A surface made largely of small and nonpolar side chains gives a binder few polar groups to grip. The site on this bacterial DUF6378 domain-containing protein posed that problem: an alanine-rich helical face, with histidine, leucine and tyrosine along it, was bordered by loops carrying both positive and negative charges. The binder was a 121-residue nanobody.

Target sequence: MNAPEIANKAAELVGGDRAESHGDMHQHFAHVAALWSAYLKLEQPMSVADVPHMMALLKIARTKSGSINVDDWIDGAGYLACAGEVSTKEYRR

Starting nanobody: QVQLVESGGGLVQAGGSLRLSCAASGFTFPPLAVYWYRQAPGKEREWVAAIVLRSGFTRYADSVKGRFTISRDNAKNTVYLQMNSLKPEDTAVYYCNVVSEDGPGYLKGYWGQGTQVTVSA

Here is the predicted structure of the unmutated complex.
């Protein structure tokens, strides 16, 4: 699978349940950020975007698992796209 | 205006119990979590407990685990800290810290003014 094919697959994944999902995605990441901040006892909570960034790092780590699964790169690219959206999109309600 | 009101502090003898309340209002975005901190004279502020409001997930400092219970009443926008088996070393000003979104992608903690808890030997 070449780089454009991987990028297109990531776009399909993040765009699947798209209109409804994007508001739900931000709220989901905010909820996970609160959970992880409480788990780690952080006085300064992590950002909403820290969540998809950390998930992307997990996917990068999986590429070193000893077997090749293209889904790791597709998922990693998808999480970075999510991180970009929550970081750049105007915040609403 | 964000408003945080702690209450329920007081003087209690060792082995006794108190229930602290943190009532929150005026937030633009729904609160996500509530933390309790405490600060004894001459010491740094200490994290005590947390609750994540959507899921009900709770976490406690080792020094209070098994003795303190954090809970919520979403209908009243209030979080409670039930403190049992109190010890003199629990003496401190207790603060609630309410975590909410503040601008795009930021989480921020908002502090109450604190309530005094004094545990006599």
């Amino acid at each position: 699978m070449n780089a454009p094919e991987i990028a297109n697959k990531a776009a399909e994944l993040v765009g699947g349940d798209r209109a409804e999902s994007h508001g739900d995605m931000h709220q989901h990441f905010a909820h996970v950020a609160a959970l992880w901040s409480a788990y780690l006892k952080l006085e300064q909570p992590m950002s909403v975007a820290d969540v998809p960034h950390m998930m992307a790092l997990l996917k990068i780590a999986r590429t070193k698992s000893g077997s090749i699964n293209v889904d790791d790169w597709i998922d990693g690219a998808g999480y970075l796209a999510c991180a970009g959206e929550v970081s750049t999109k105007e915040y609403r309600r | 205006q964000v408003q945080l009101v702690e209450s329920g502090g007081g003087l209690v003898q060792a082995g006794g119990s108190l229930r602290l309340s943190c009532a929150a209002s005026g937030f633009t975005f729904p609160p996500l979590a509530v933390y309790w901190y405490r600060q004894a004279p001459g010491k740094e502020r200490e994290w005590v407990a947390a609750i994540v409001l959507r899921s009900g997930f709770t976490r406690y400092a080792d020094s209070v685990k098994g003795r303190f219970t954090i809970s919520r009443d979403n209908a009243k926008n209030t979080v409670y800290l039930q403190m049992n088996s109190l010890k003199p070393e629990d003496t401190a000003v207790y603060y609630c810290n309410v975590v909410s979104e503040d601008g795009p992608g930021y989480l921020k903690g908002y502090w109450g003014q604190g309530t005094q808890v004094t545990v006599s030997a």

All structures and effects were computed, with each mutation judged by comparing predicted interfaces, and none was measured. Numbering runs sequentially along each chain and follows no antibody scheme. Residues belong to the nanobody unless labelled as the target's. Each step was built on, and compared with, the current lead, which was initially the starting nanobody.

Step 1 combined V52I in CDR2 with E101M in CDR3. V52 had rested on target A34 and L35, while E101 had hydrogen-bonded to target H26 and Y91. In terms of predicted binding, the pair made the nanobody far inferior to the current lead. No reliable bound structure emerged. Methionine could not reproduce the glutamate's hydrogen bonds, and isoleucine may have crowded the helix, but the two effects could not be separated.

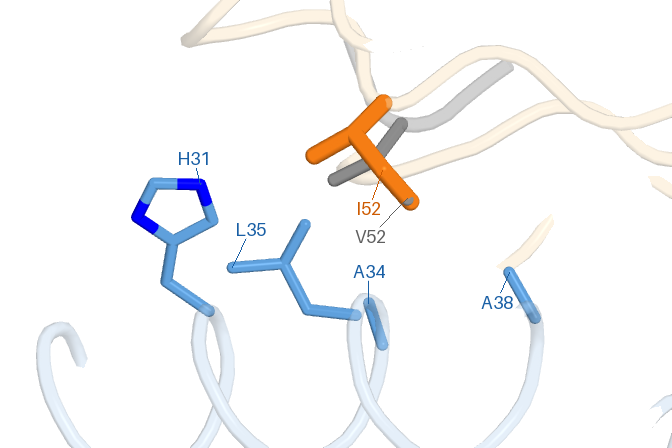
V52I beside target H31, A34, L35 and A38, with the old side chain in gray, the new one in orange and target residues in blue. Dashes in these pictures mark polar contacts in a single prediction; the text goes by what most predictions agree on, which may be fewer bonds.

Step 2 introduced Y35A, F57R and L107E. Y35 in CDR1 had touched target A38, F57 in CDR2 target L35 and A38, and L107 in CDR3 target A33 and P45. Relative to the current lead, these mutations weakened the predicted association. The variant could not be placed on the target with confidence. Removing a ring and putting charges against nonpolar patches plausibly undermined the packing.

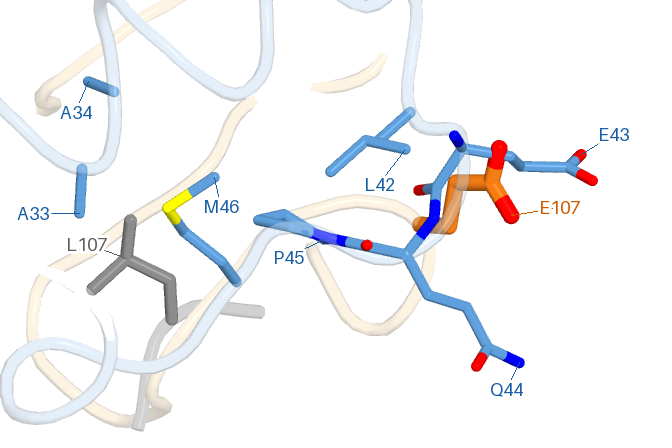
L107E near target A33, A34 and L42 to M46, with the variant laid onto the earlier design's pose.

Step 3 brought together V52I, R59S and G103S. V52 had lain on target A34 and L35, and G103 in CDR3 had grazed target Y91. R59 in CDR2 had contacted target Y39 and K41 and hydrogen-bonded to the backbone of the former. Adding these mutations was predicted to make binding much weaker, and the binding mode became uncertain. V52I was shared with step 1, which cast suspicion on it, although it was never tested alone.

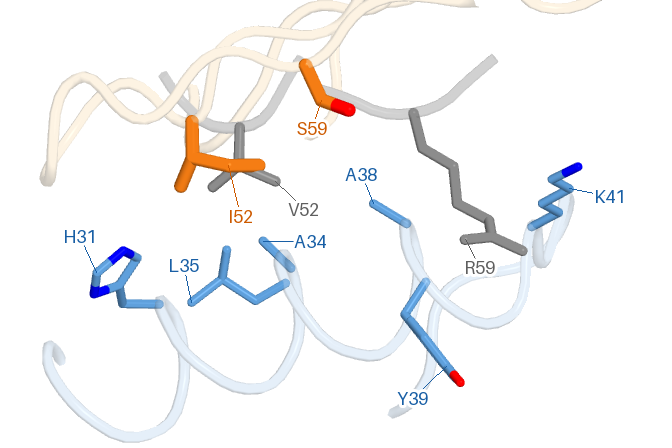
V52I and R59S with target H31, A34, L35, A38, Y39 and K41.

Step 4 tested G105L in CDR3, where the glycine had formed a backbone-to-backbone hydrogen bond with target V48. With leucine in place, the nanobody was expected to bind about as before, and the current lead was retained. The backbone bond survived, L105 met target S47 and A49, and Y106 also reached target S47. There was evidently room for leucine, but the added contacts brought no clear benefit.

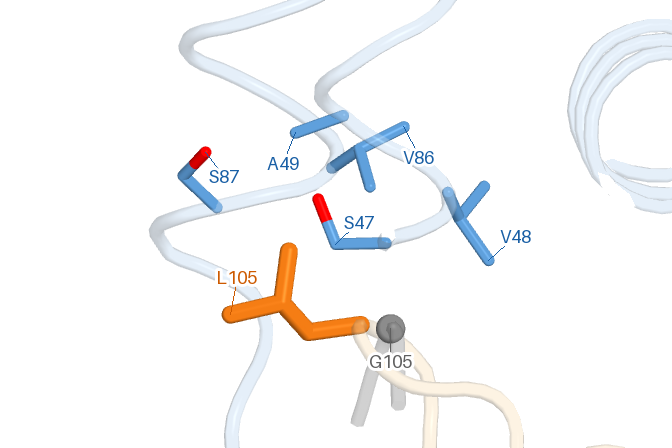
G105L among target S47, V48, A49, V86 and S87.

Step 5 paired R54Q with R59F in CDR2. R54 had leaned on target H31, and R59, though bonded to the backbone of target Y39, had held its positive charge close to target K41. For this variant the predicted affinity improved, and it became the current lead. Q54 still touched target H31, while F59 settled against target A38 and Y39. Aromatic packing and relief of charge repulsion may have outweighed the lost hydrogen bond, though R54Q could also have contributed.

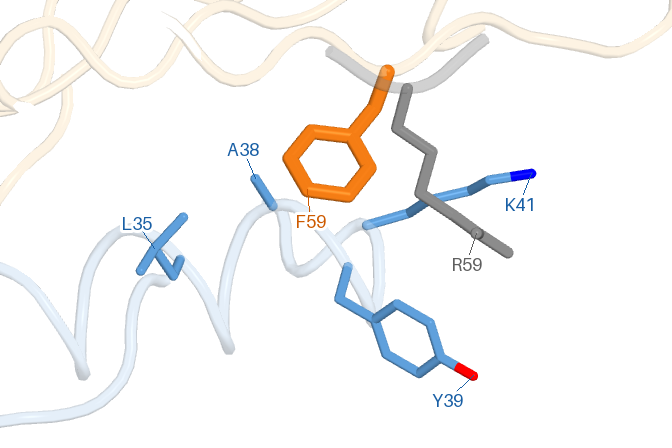
R59F next to target L35, A38, Y39 and K41.

Step 6 made Q54N and G105I, at residues that had touched target H31 and bonded to the backbone of target V48, respectively. In this variant, modelled recognition of the target was poorer. Both interactions persisted and I105 also reached target S87, so the contacts did not explain the decline.

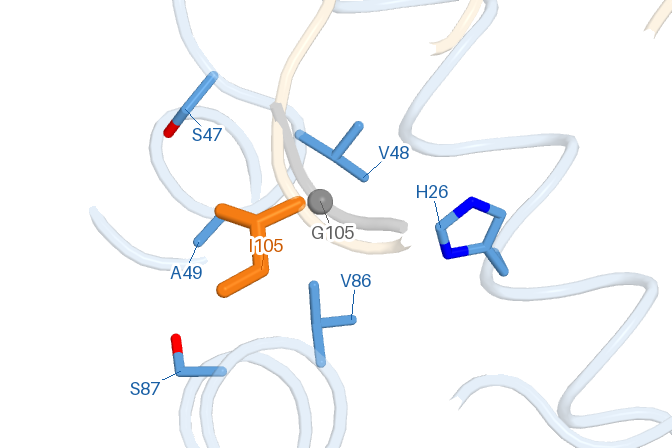
G105I with target H26, S47, V48, A49, V86 and S87.

Step 7 combined L32Y in CDR1 with F59T. L32 had sat against target A30, and F59 against target A38 and Y39. The two mutations left the nanobody far inferior to the current lead in predicted binding. No convincing complex was obtained. Tyrosine may have been too large beside the helix, or threonine too small to replace the ring.

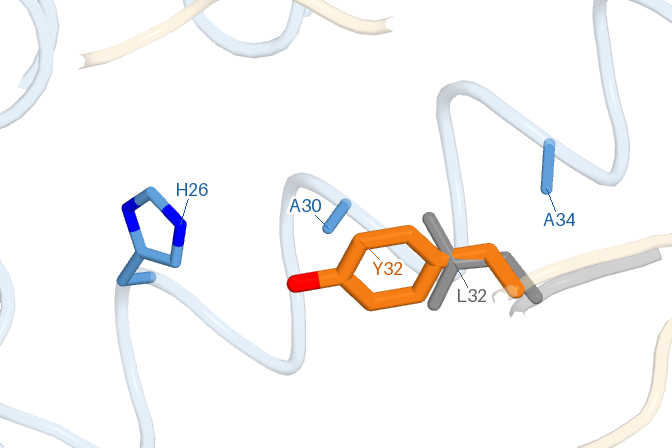
L32Y near target H26, A30 and A34.

Step 8 examined P104Y in CDR3, where the proline had only brushed target H26 and E90 in the current lead. The mutation did not appreciably alter the computed association and was not carried into the next step. Y104 made no persistent contact with the target, suggesting that this loop position could take a large ring without making use of it.

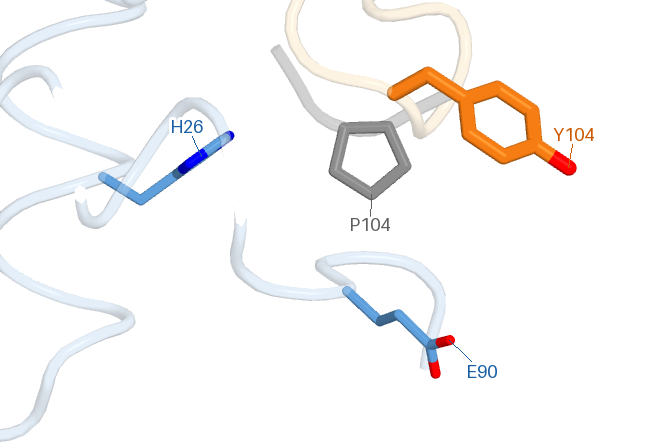
P104Y with target H26 and E90.

Step 9 tested F59E alone, replacing the ring that had covered target A38 and Y39. This mutation was expected to make binding much weaker. The model no longer settled on a bound arrangement. Although glutamate might in principle have paired with target K41, the result suggested that nonpolar packing mattered more here than an opposite charge.

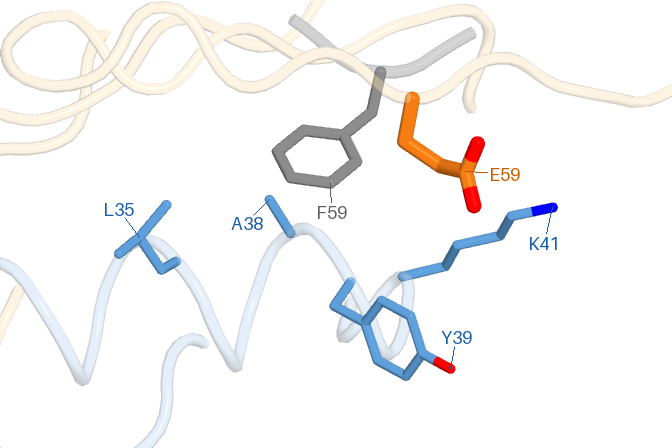
F59E beside target L35, A38, Y39 and K41.

Step 10 introduced A33L in CDR1, where the alanine had scarcely reached target A34. With this mutation, the nanobody was predicted to bind more tightly, and the variant became the current lead. L33 packed against target A34. Nearby, Y35 exchanged a hydrogen bond to the backbone of target A38 for one to that of target L42, whose residue it now also lay against. The leucine probably filled a gap over the helix and helped reseat its neighbor.

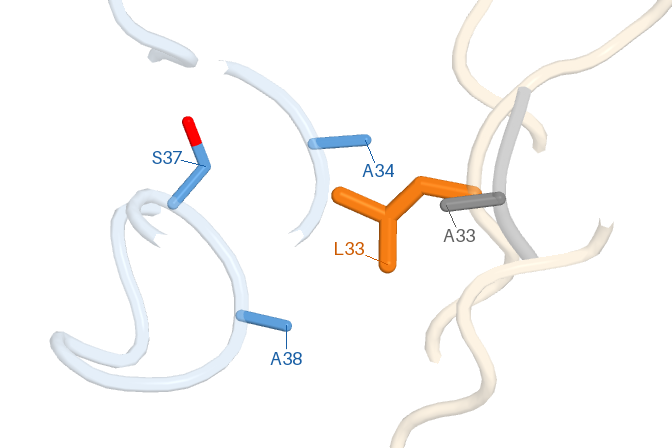
A33L facing target A34, S37 and A38.

Step 11 paired F59H with G105A. F59 had rested on target A38 and Y39, and G105 had made the backbone bond to target V48. The predicted affinity of this variant declined. H59 hydrogen-bonded to the backbones of target A38 and Y39 and touched target Y39 and K41, while A105 kept its backbone bond. L33 and A50 gained contact with target A38, and Y37 with target E43, but Y35 lost its packing on target A38 and S55 its packing on target H31. The new polar bonds may not have repaid that rearrangement, though neither mutation was isolated.

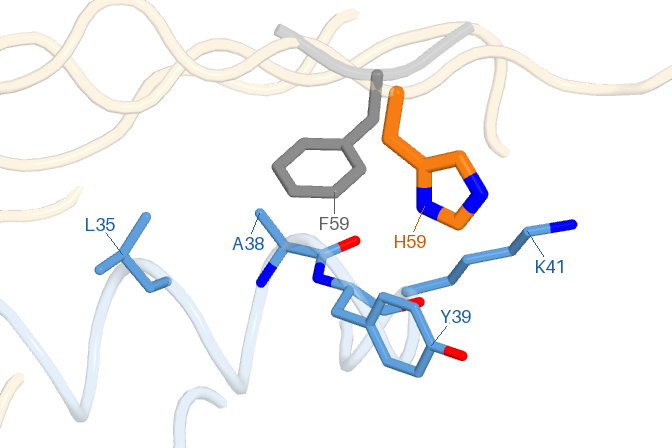
F59H with target L35, A38, Y39 and K41.

Step 12 comprised Y35L, P104I and L107V. Y35 had bonded to the backbones of target S37 and L42 and lain against target A38 and L42. P104 had touched target E90, and L107 target P45. Predicted recognition of the target was poorer. L35 of the nanobody lost steady contact, I104 only skimmed target S87, and framework W111 left target E43. V107 touched target P45 and S47, and E101 gained target V48. Loss of the tyrosine's ring and hydroxyl was a plausible but unproven cause.

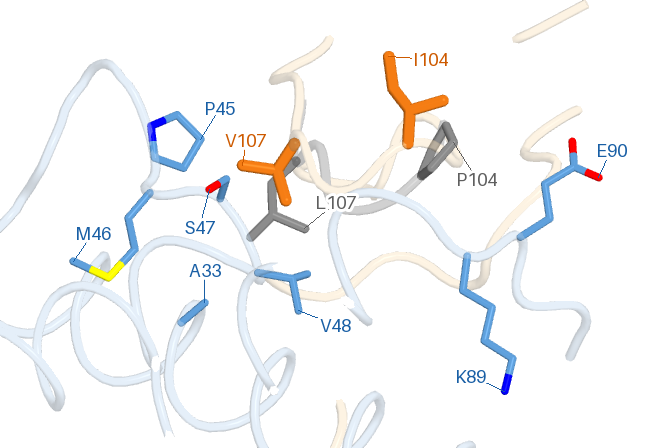
L107V and P104I with target A33, P45 to V48, K89 and E90.

Step 13 made F29Y, S55T and G105V. F29 in CDR1 had lain along target R92 and R93, S55 in CDR2 had hydrogen-bonded to target H31, and G105 had bonded to target V48. In modelled binding, the variant was far inferior to the current lead. Y29 retained only target R93, and T55 lost the hydrogen bond, making just glancing contact with target H31 and L35. V105 kept its backbone bond and reached target S87. New hydrogen bonds from Q54 to target H31 and from the P104 backbone to target H26 did not compensate. Branching at positions 55 or 105 may have disturbed the fit.

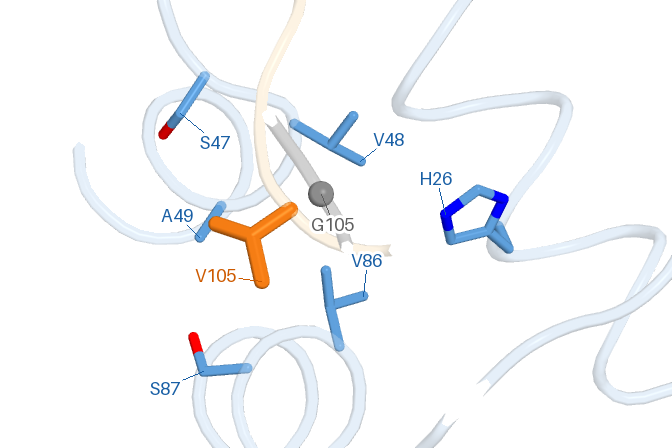
G105V among target H26, S47, V48, A49, V86 and S87.

Step 14 combined A50S in CDR2 with V99L and G105R in CDR3. A50 had lain at the fringe of target A38, V99 on target P45, and G105 along the backbone of target V48. Relative to the current lead, the set greatly weakened the predicted association. No dependable pose was found. A long, charged arginine beside target V48 or a differently shaped side chain over target P45 could have been responsible.

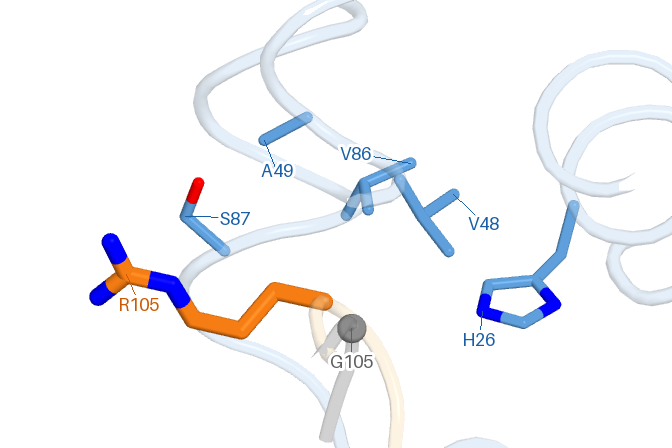
G105R near target H26, V48, A49, V86 and S87.

Step 15 altered CDR1 with F29W, L32I and L33Y. F29 had contacted target R92 and R93, L32 had lightly touched target A30 and A34, and L33 had pressed on target A34. Adding these mutations was predicted to make binding much weaker. The bound position could not be defined, perhaps because the larger rings exceeded the space between the loop and the target.

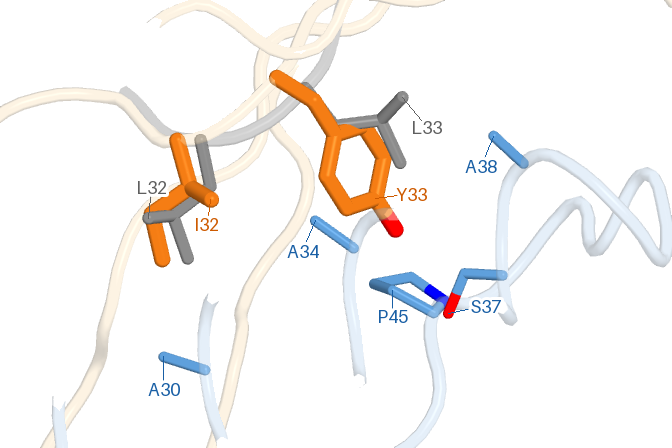
L33Y and L32I with target A30, A34, S37, A38 and P45.

Step 16 introduced V99I, P104Y and Y106K in CDR3. V99 had touched target P45 and P104 target E90, whereas Y106 had made no lasting contact. With these mutations, the nanobody was expected to bind more tightly, and the variant became the current lead. I99 and Y104 kept the same partners, and K106 remained clear of the target. F29 gained contact with target Y91, and G103 formed a backbone-to-backbone hydrogen bond with that residue. A subtle repositioning of CDR3 may explain the gain. P104Y alone had been neutral in an earlier lead, and no single mutation could be credited.

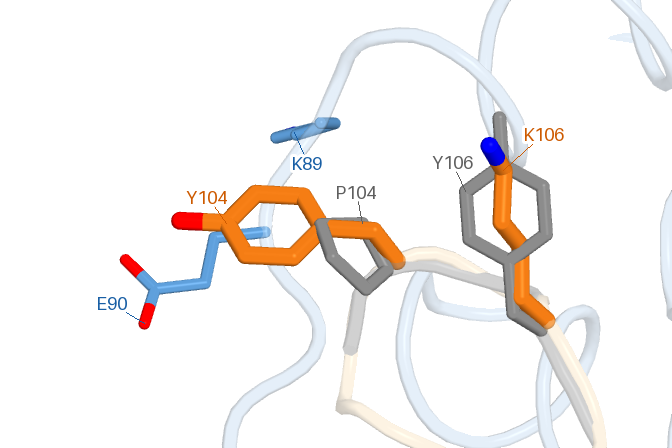
P104Y and Y106K with target K89 and E90.

This variant was the best overall, carrying A33L, R54Q, R59F, V99I, P104Y and Y106K. Its predicted binding was far better than that of the starting nanobody, although confidence in the modelled interface was only moderate.

Final nanobody: QVQLVESGGGLVQAGGSLRLSCAASGFTFPPLLVYWYRQAPGKEREWVAAIVLQSGFTFYADSVKGRFTISRDNAKNTVYLQMNSLKPEDTAVYYCNVISEDGYGKLKGYWGQGTQVTVSA

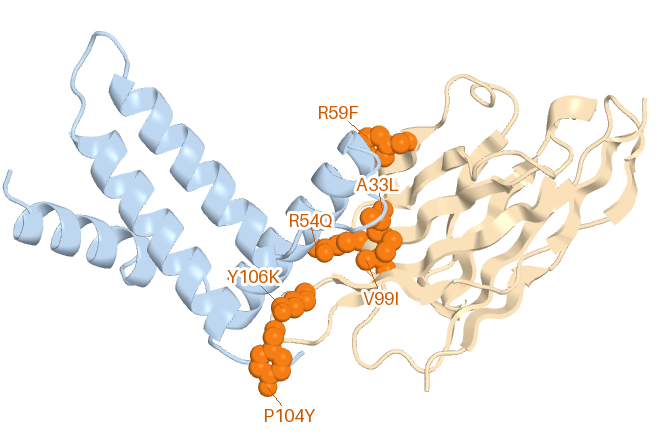
The whole final complex, with the target in pale blue, the nanobody in pale orange and side chains that differ from the start as orange spheres.

The predictions favored well-fitted nonpolar side chains over the target's helix: leucine at position 33 against target A34 and phenylalanine at 59 against target A38 and Y39, alongside the original V52 and F57 on target L35. Aliphatic residues at 99 and 107 covered target P45, and F29 lay against target Y91 and R93. Polar anchors surrounded this packing. Y35 bonded to the backbones of target S37 and L42, S55 to target H31 and E101 to target H26, while framework R45 formed a salt bridge with target E43. The backbones of G103 and G105 paired with target Y91 and V48.

The clearest change to avoid was glutamate at position 59. On the less direct evidence of combined mutations, the predictions also disfavored small polar residues or histidine there, larger rings at 29, 32 and 33, isoleucine at 52, charges at 57 and 107, and replacement of Y35, S55 or E101. Position 104 tolerated tyrosine and position 105 leucine, but no variant that replaced G105 improved on the lead, and extra contacts alone did not ensure better predicted binding.